# Variants of a minibinder against a thioredoxin domain-containing protein

The target was a thioredoxin domain-containing protein from Pentapetalae, a group of flowering plants, and the binder was a 92-residue miniprotein.

Target sequence: MEANLFNFVFAERSSPSTTTSSPQVLTFHSTAKWNAHFGALKETDKLMVIDFTATWCAPCKFMDPVIQDFAANYKDVEFIKIDVDELMEVSQAFQVQALPTFILIKKGKVVDRVVGVRKEELQRMIEKHTK

Starting binder sequence: GKLVIPFPMVPLPRDKDPEVRRFIQEKMRKVFAGYRIDENGNPVVVISFEDVDELERELRAFPGAENYESLRSFKRVVEELRRALEEARRRQ

Folding the sequences together gives this model.
Amino acid sequence: MEANLFNFVFAERSSPSTTTSSPQVLTFHSTAKWNAHFGALKETDKLMVIDFTATWCAPCKFMDPVIQDFAANYKDVEFIKIDVDELMEVSQAFQVQALPTFILIKKGKVVDRVVGVRKEELQRMIEKHTK
Amino acid sequence: GKLVIPFPMVPLPRDKDPEVRRFIQEKMRKVFAGYRIDENGNPVVVISFEDVDELERELRAFPGAENYESLRSFKRVVEELRRALEEARRRQ
């Protein structure tokens, strides 16, 4: 079930032009769709990086181009952006207390987190968990 | 005057009370007015002791502030701002 749901959800959420190599940062607007995606991904070894952000968070905006660049360079990593005001339950489940917060997940488990605008630290953590 | 200090952690307003959420967002927007990235790529804020005095005063004036986890967290951010200003002043 989870693997099949992951394949279905991942394929349906990808751009219609899934044959392109364009970088993609996924977003979610419902807790239910997030939970389905998260459940599917925990059956894989793919690193997930969640960017917890808000529209009123100016430092978070600094990281937007950084995360886009990472998505272009780390194609074996899934980058996700979650607005904490839209999906408050998700931010609470990961115990996010400050913005921006980046949560690194492998097989459904948090393996690291980076709090604040820390580009170099985030890059090190991504590389640590994609070896 | 204004000093340059490391940018503080941005508190997440976890309380569902809309007045608490709006209060925190409004005060953080005042802090964001001084936000910038320095020449080394580090986030900083340009802020004064008067700005922090105002934040402290407004927090003290909020009825029952101690009963809200989000406002206790915001208080810690304001304390961090003051500590950073005191450190920056000592370095002048």

The site on the target comprised loop residues Thr55, Trp56, Cys57, Val84, Asp85 and Val96 through Leu99, together with helical residues Ala58, Pro59, Phe62, Met88 and Gln92. All structures and outcomes described here were predicted by a model, and none was measured experimentally. Each variant was made from, and compared with, the parent sequence, meaning the best design up to that point.

## 1. F32V

Phe32, in the binder's first helix, was replaced by valine. Its contacts were unknown because the starting design could not be placed reliably on the target. The mutation was predicted to impair binding and was dropped. The variant's placement was also uncertain, leaving no structural explanation.

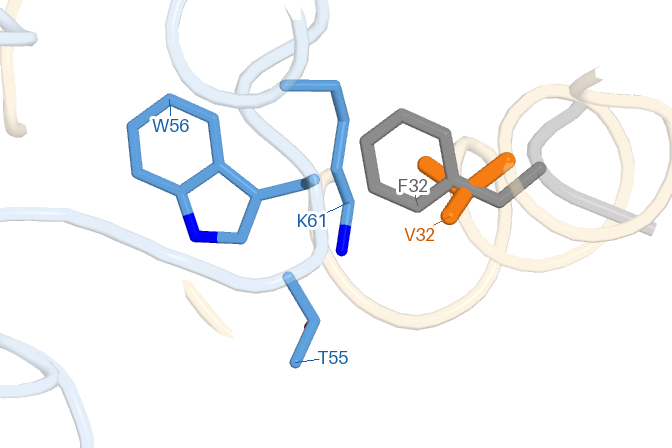
F32V near target Thr55, Trp56 and Lys61, with the old binder laid onto the new pose (old side chain gray, new one orange, target residues blue). Each close-up shows one of several predicted models, with close polar atoms joined by dashes; the discussion ignores those that don't recur across predictions.

## 2. F7Y

This mutation added a hydroxyl group to binder loop residue Phe7, whose partners were likewise undefined. Predicted binding stayed about the same, and the starting design remained the parent sequence. There was still no dependable binding mode to interpret.

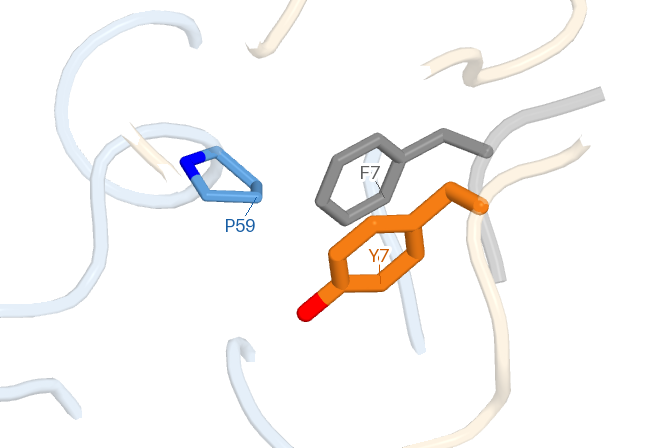
F7Y shown with target Pro59.

## 3. R14Q

Binder loop residue Arg14, also without assignable contacts, became a shorter, neutral glutamine. The variant came out ahead in the prediction and became the parent sequence. The binder could now be placed, with Gln14 hydrogen-bonded to the backbone of target Val96. An amide may have suited this exposed backbone better than a long, charged side chain.

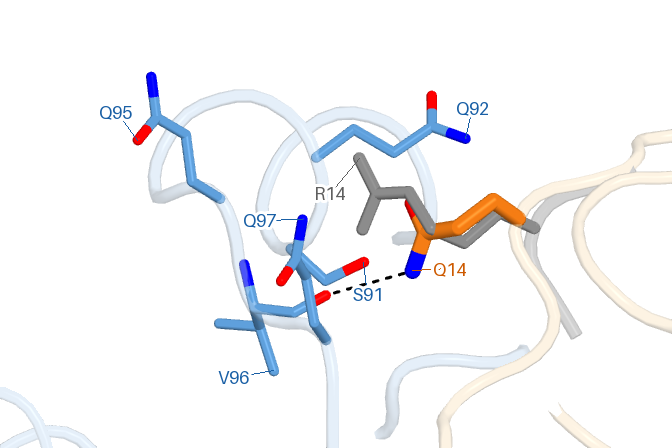
R14Q shown with target Ser91, Gln92, Gln95, Val96 and Gln97.

## 4. P43I

Isoleucine replaced Pro43, which lay in the binder's third strand against target Phe62. The prediction was essentially unchanged, and proline was kept. Ile43 met target Pro59 and Val117 as the binder shifted. Binder Pro11 gained contact with target Gln97, and binder Gln14 with target Val84 and Met88. However, binder Val10 lost its contact with target Trp56 and its backbone hydrogen bond to target Leu99, while binder Leu12 left target Val84. These gains and losses may have cancelled.

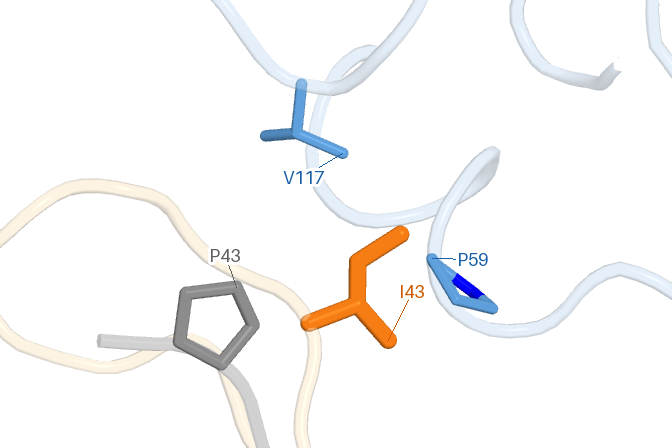
P43I near target Pro59 and Val117, with the old binder superimposed on the new pose.

## 5. L12V

Binder loop residue Leu12 was shortened to valine. The leucine had nestled among target Val84, Val96, Gln97 and Leu99, sharing a backbone hydrogen bond with Gln97. This variant was predicted to bind far more tightly and was carried forward. Val12 preserved those interactions and added target Ala98, although binder Arg29 lost contact with target Trp56. Valine is compact and favors extended backbones, so it probably fitted more closely along this target loop.

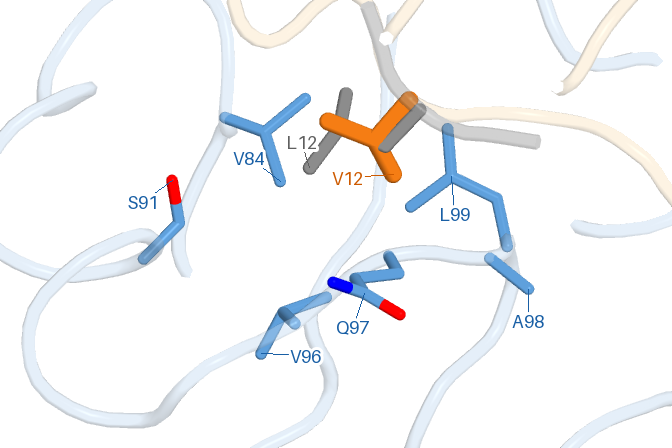
L12V among target Val84, Ser91, Val96, Gln97, Ala98 and Leu99.

## 6. Q25Y

Tyrosine was introduced at Gln25 in the binder's first helix, where glutamine rested on target Trp56 and hydrogen-bonded to target Asp85. The mutation was predicted to weaken binding greatly and was discarded. Tyr25 made the same kinds of contact with both residues, so the contacts alone did not explain the loss. The bulky, rigid ring may have been difficult to accommodate.

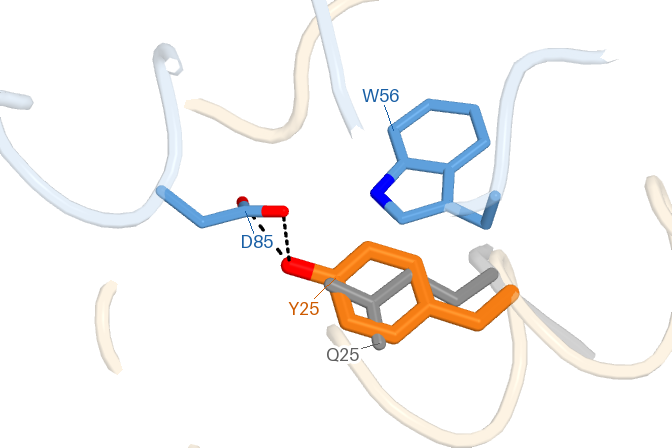
Q25Y beside target Trp56 and Asp85.

## 7. F7V

Binder loop residue Phe7, which now lay against target Pro59, was changed to valine. This was predicted to improve binding, and the variant became the parent sequence. Val7 still touched Pro59, while target Trp56 regained binder Arg29 and lost binder Phe32. The smaller side chain may have let the binder settle differently, something the tyrosine tried in an earlier background would not have offered.

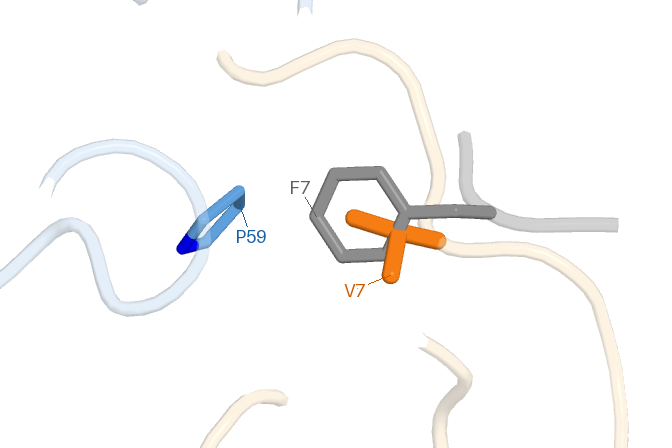
F7V beside target Pro59.

## 8. I24F

Ile24, in the binder's first helix, had no consistent contact with the target and was mutated to phenylalanine. The change was predicted to strengthen binding and was retained. Phe24 reached target Trp56, and binder Arg29 gained a hydrogen bond to target Thr55. Meanwhile, binder Val10 lost contact with target Cys57, and binder Gln14 lost hydrogen bonds from its own backbone to target Gln92 and from its side chain to the target Val96 backbone. Added aromatic contact with the tryptophan plausibly outweighed these losses.

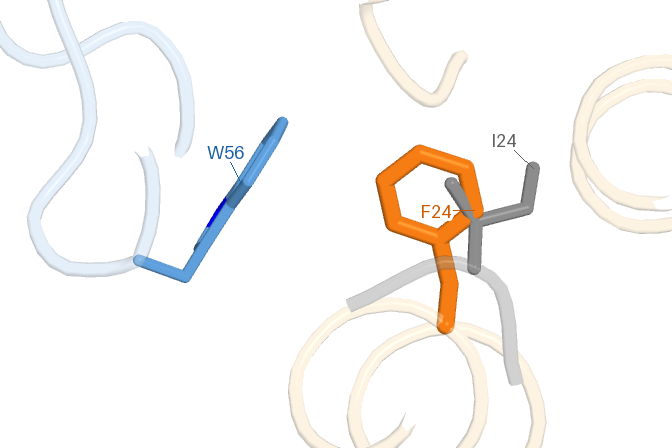
I24F beside target Trp56.

## 9. Q25R

Arginine replaced the binder's helical Gln25, which contacted target Trp56 and hydrogen-bonded to target Asp85. The variant came out about level in the prediction, so glutamine stayed. Arg25 remained against Trp56 but formed no bond to Asp85, despite their opposite charges. Together with the tyrosine result, this suggested that a flexible side chain mattered more here than the hydrogen bond.

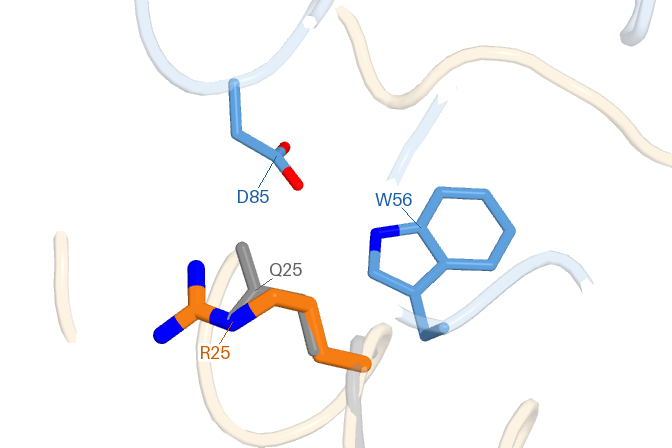
Q25R shown with target Trp56 and Asp85.

## 10. P11H

Binder loop residue Pro11, which only grazed target Trp56 and Gln97, became histidine. The variant was predicted to bind more weakly and was set aside. His11 made similarly marginal contact, with target Gln97 and Ala98, which offered little explanation. Proline's restricted backbone may have helped hold binder Val10 and Val12 in position.

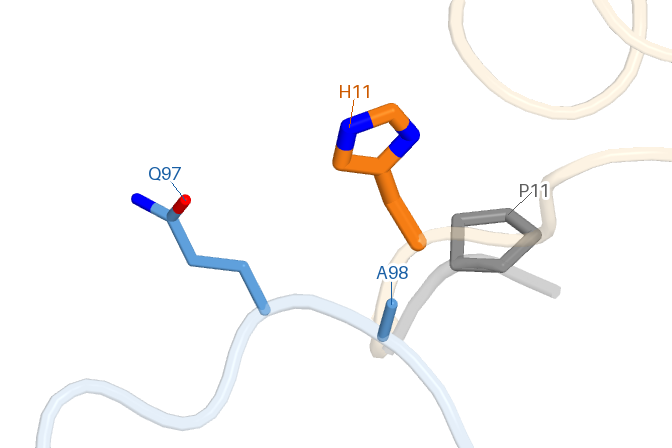
P11H near target Gln97 and Ala98.

## 11. P13H

Histidine was placed at binder Pro13, a loop residue that leaned on target Trp56. This variant came out behind in the prediction and was not kept. His13 hydrogen-bonded to target Asp85 instead, and binder Lys16 lost contact with target Met88. The new polar bond apparently did not repay the loss of nonpolar contact and loop rigidity.

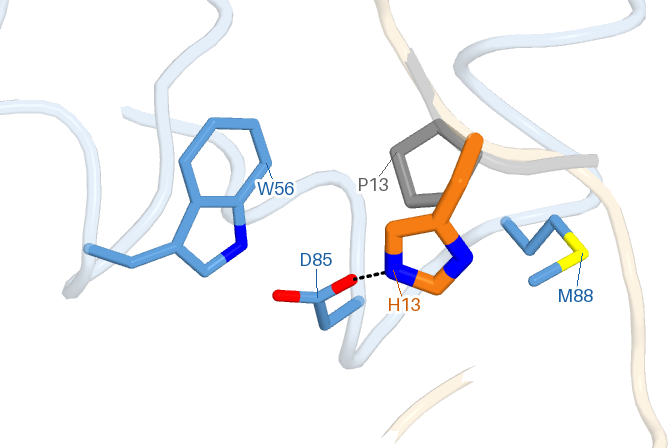
P13H shown with target Trp56, Asp85 and Met88.

## 12. Y35M

Tyr35, in the binder's second strand, covered target Ala58, Pro59 and Phe62 and was exchanged for methionine. No clear change in binding was predicted, and the parent sequence stood. Met35 kept Ala58 and Pro59 but not Phe62. Binder Pro43 gained contact with target Phe62 and Val117, which may have compensated for the missing ring.

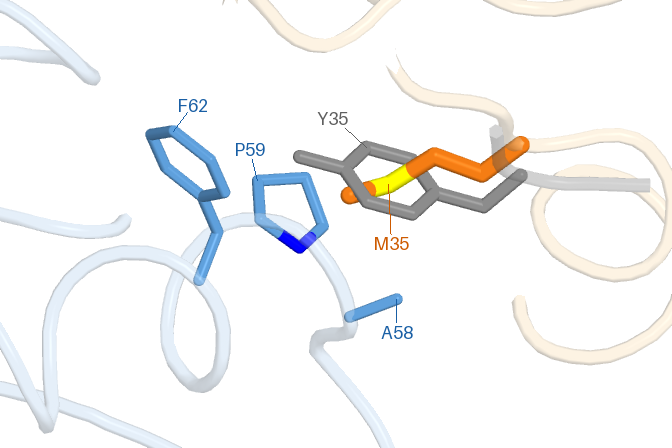
Y35M beside target Ala58, Pro59 and Phe62.

## 13. F32M

Methionine replaced the binder's helical Phe32, which in this parent sequence spanned target Trp56, Cys57, Ala58 and Pro59. The two designs were predicted to bind about equally, and phenylalanine was kept. Met32 touched only Ala58 and Pro59, while binder Val10 regained target Cys57. A long, flexible hydrophobic side chain seemed an adequate substitute.

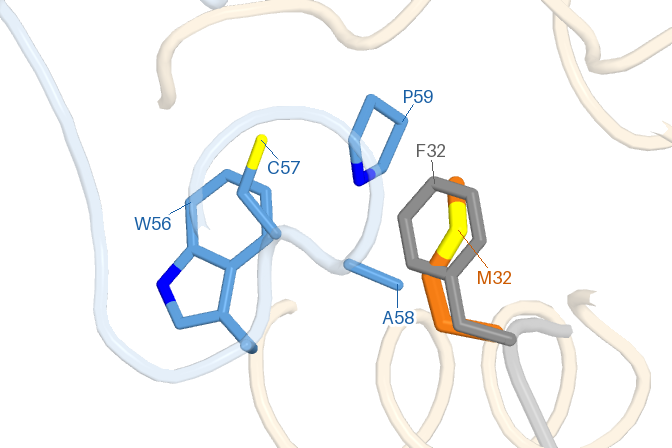
F32M shown with target Trp56, Cys57, Ala58 and Pro59.

## 14. I37N

Ile37, which sat against target Phe62 from the binder's second strand, became a polar asparagine. The mutation made little difference to predicted binding and was not adopted. Asn37 merely brushed Phe62, suggesting that this hydrophobic contact contributed little, perhaps because binder Tyr35 also covered the ring.

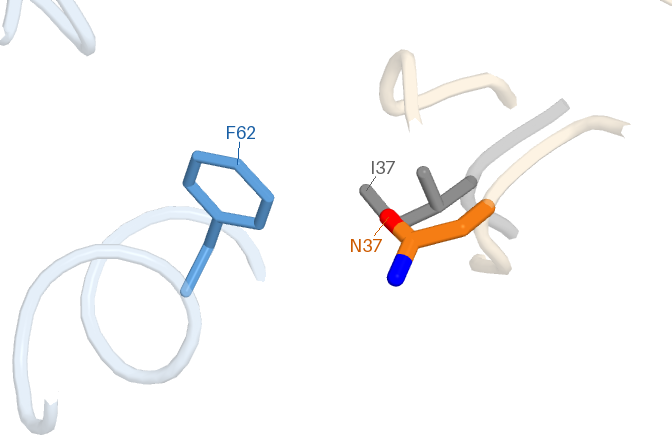
I37N beside target Phe62.

## 15. V12L

Binder loop residue Val12 was returned to leucine. The valine had contacted target Val84 and Val96 through Leu99, with a backbone hydrogen bond to Gln97. The reversal was predicted to impair binding, so valine remained. Leu12 kept the hydrogen bond but lost target Ala98, supporting the inference that the shorter residue fitted this loop better.

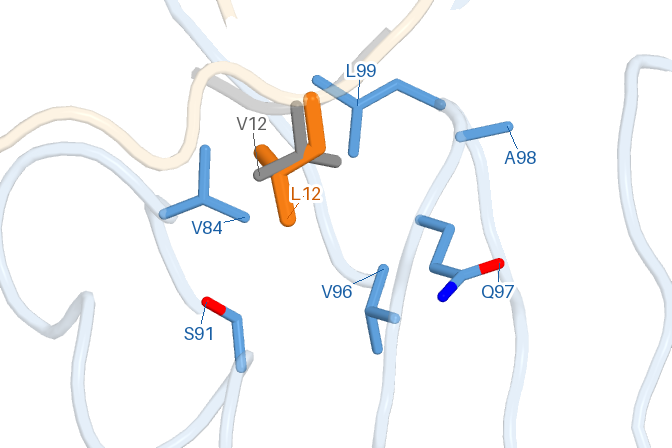
V12L among target Val84, Ser91, Val96, Gln97, Ala98 and Leu99.

## 16. F32L

Leucine was substituted for the binder's helical Phe32, which lay across target Trp56 through Pro59. Predicted binding was much the same, and the parent sequence was retained. Leu32 held Trp56 and Pro59 but not Cys57 or Ala58, and binder Arg29 lost its hydrogen bond to target Thr55. The position appeared to accept several sizeable hydrophobic residues. Valine may have been too small or less suited to the helix, although it was tried only in the unplaced starting design.

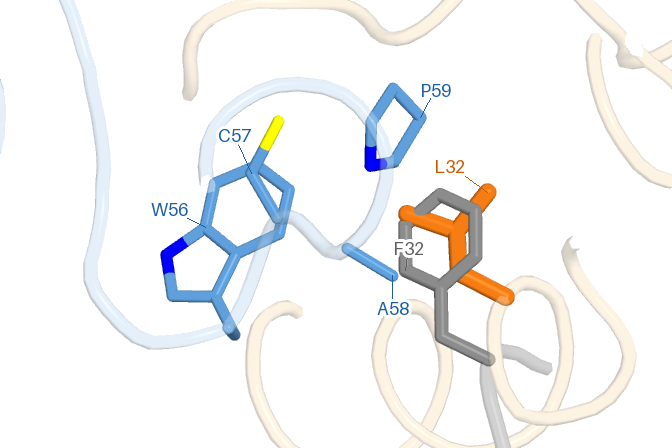
F32L shown with target Trp56, Cys57, Ala58 and Pro59.

## Final design and predicted preferences of the target

The best design carried F7V, L12V, R14Q and I24F. It was predicted to bind far more tightly than the starting design, and its interface was modelled with confidence.

Final binder sequence: GKLVIPVPMVPVPQDKDPEVRRFFQEKMRKVFAGYRIDENGNPVVVISFEDVDELERELRAFPGAENYESLRSFKRVVEELRRALEEARRRQ

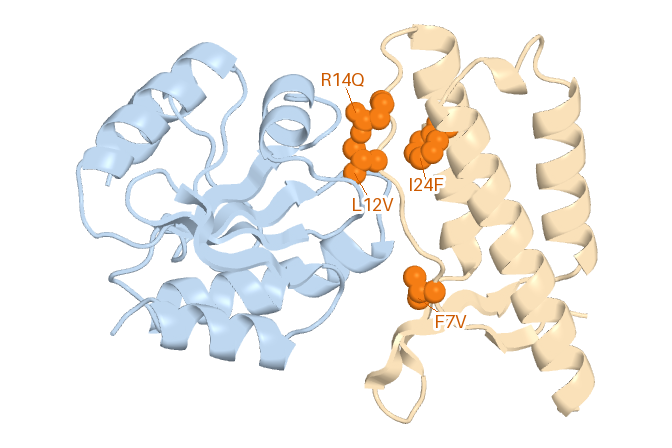
The whole final complex, with the target pale blue, the binder pale orange and side chains that differ from the start as orange spheres.

The predictions favored a binder loop paired with the target backbone, with Val10 hydrogen-bonded to target Leu99 and Val12 to target Gln97. In the binder, valine was preferred to leucine at position 12, and glutamine to arginine at position 14, where it finally hydrogen-bonded to target Gln92. Valine was also preferred to phenylalanine at position 7, although it was not among the final contacts.

Target Trp56 was the other focus, surrounded by binder Val10, Pro13, Phe24, Gln25, Met28, Arg29 and Phe32. Here the predictions favored an aromatic ring at binder position 24, a flexible polar residue at 25 and a sizeable hydrophobic residue at 32. Binder Arg21 formed a salt bridge with target Asp85 and joined binder Lys16 against target Met88, but neither position was varied. Binder positions 35 and 37, near target Phe62, each tolerated the substitution tried.

The choices to avoid in the binder, according to the predictions, were tyrosine at position 25 above all, leucine at 12, histidine in place of Pro11 or Pro13 and, less certainly, valine at 32.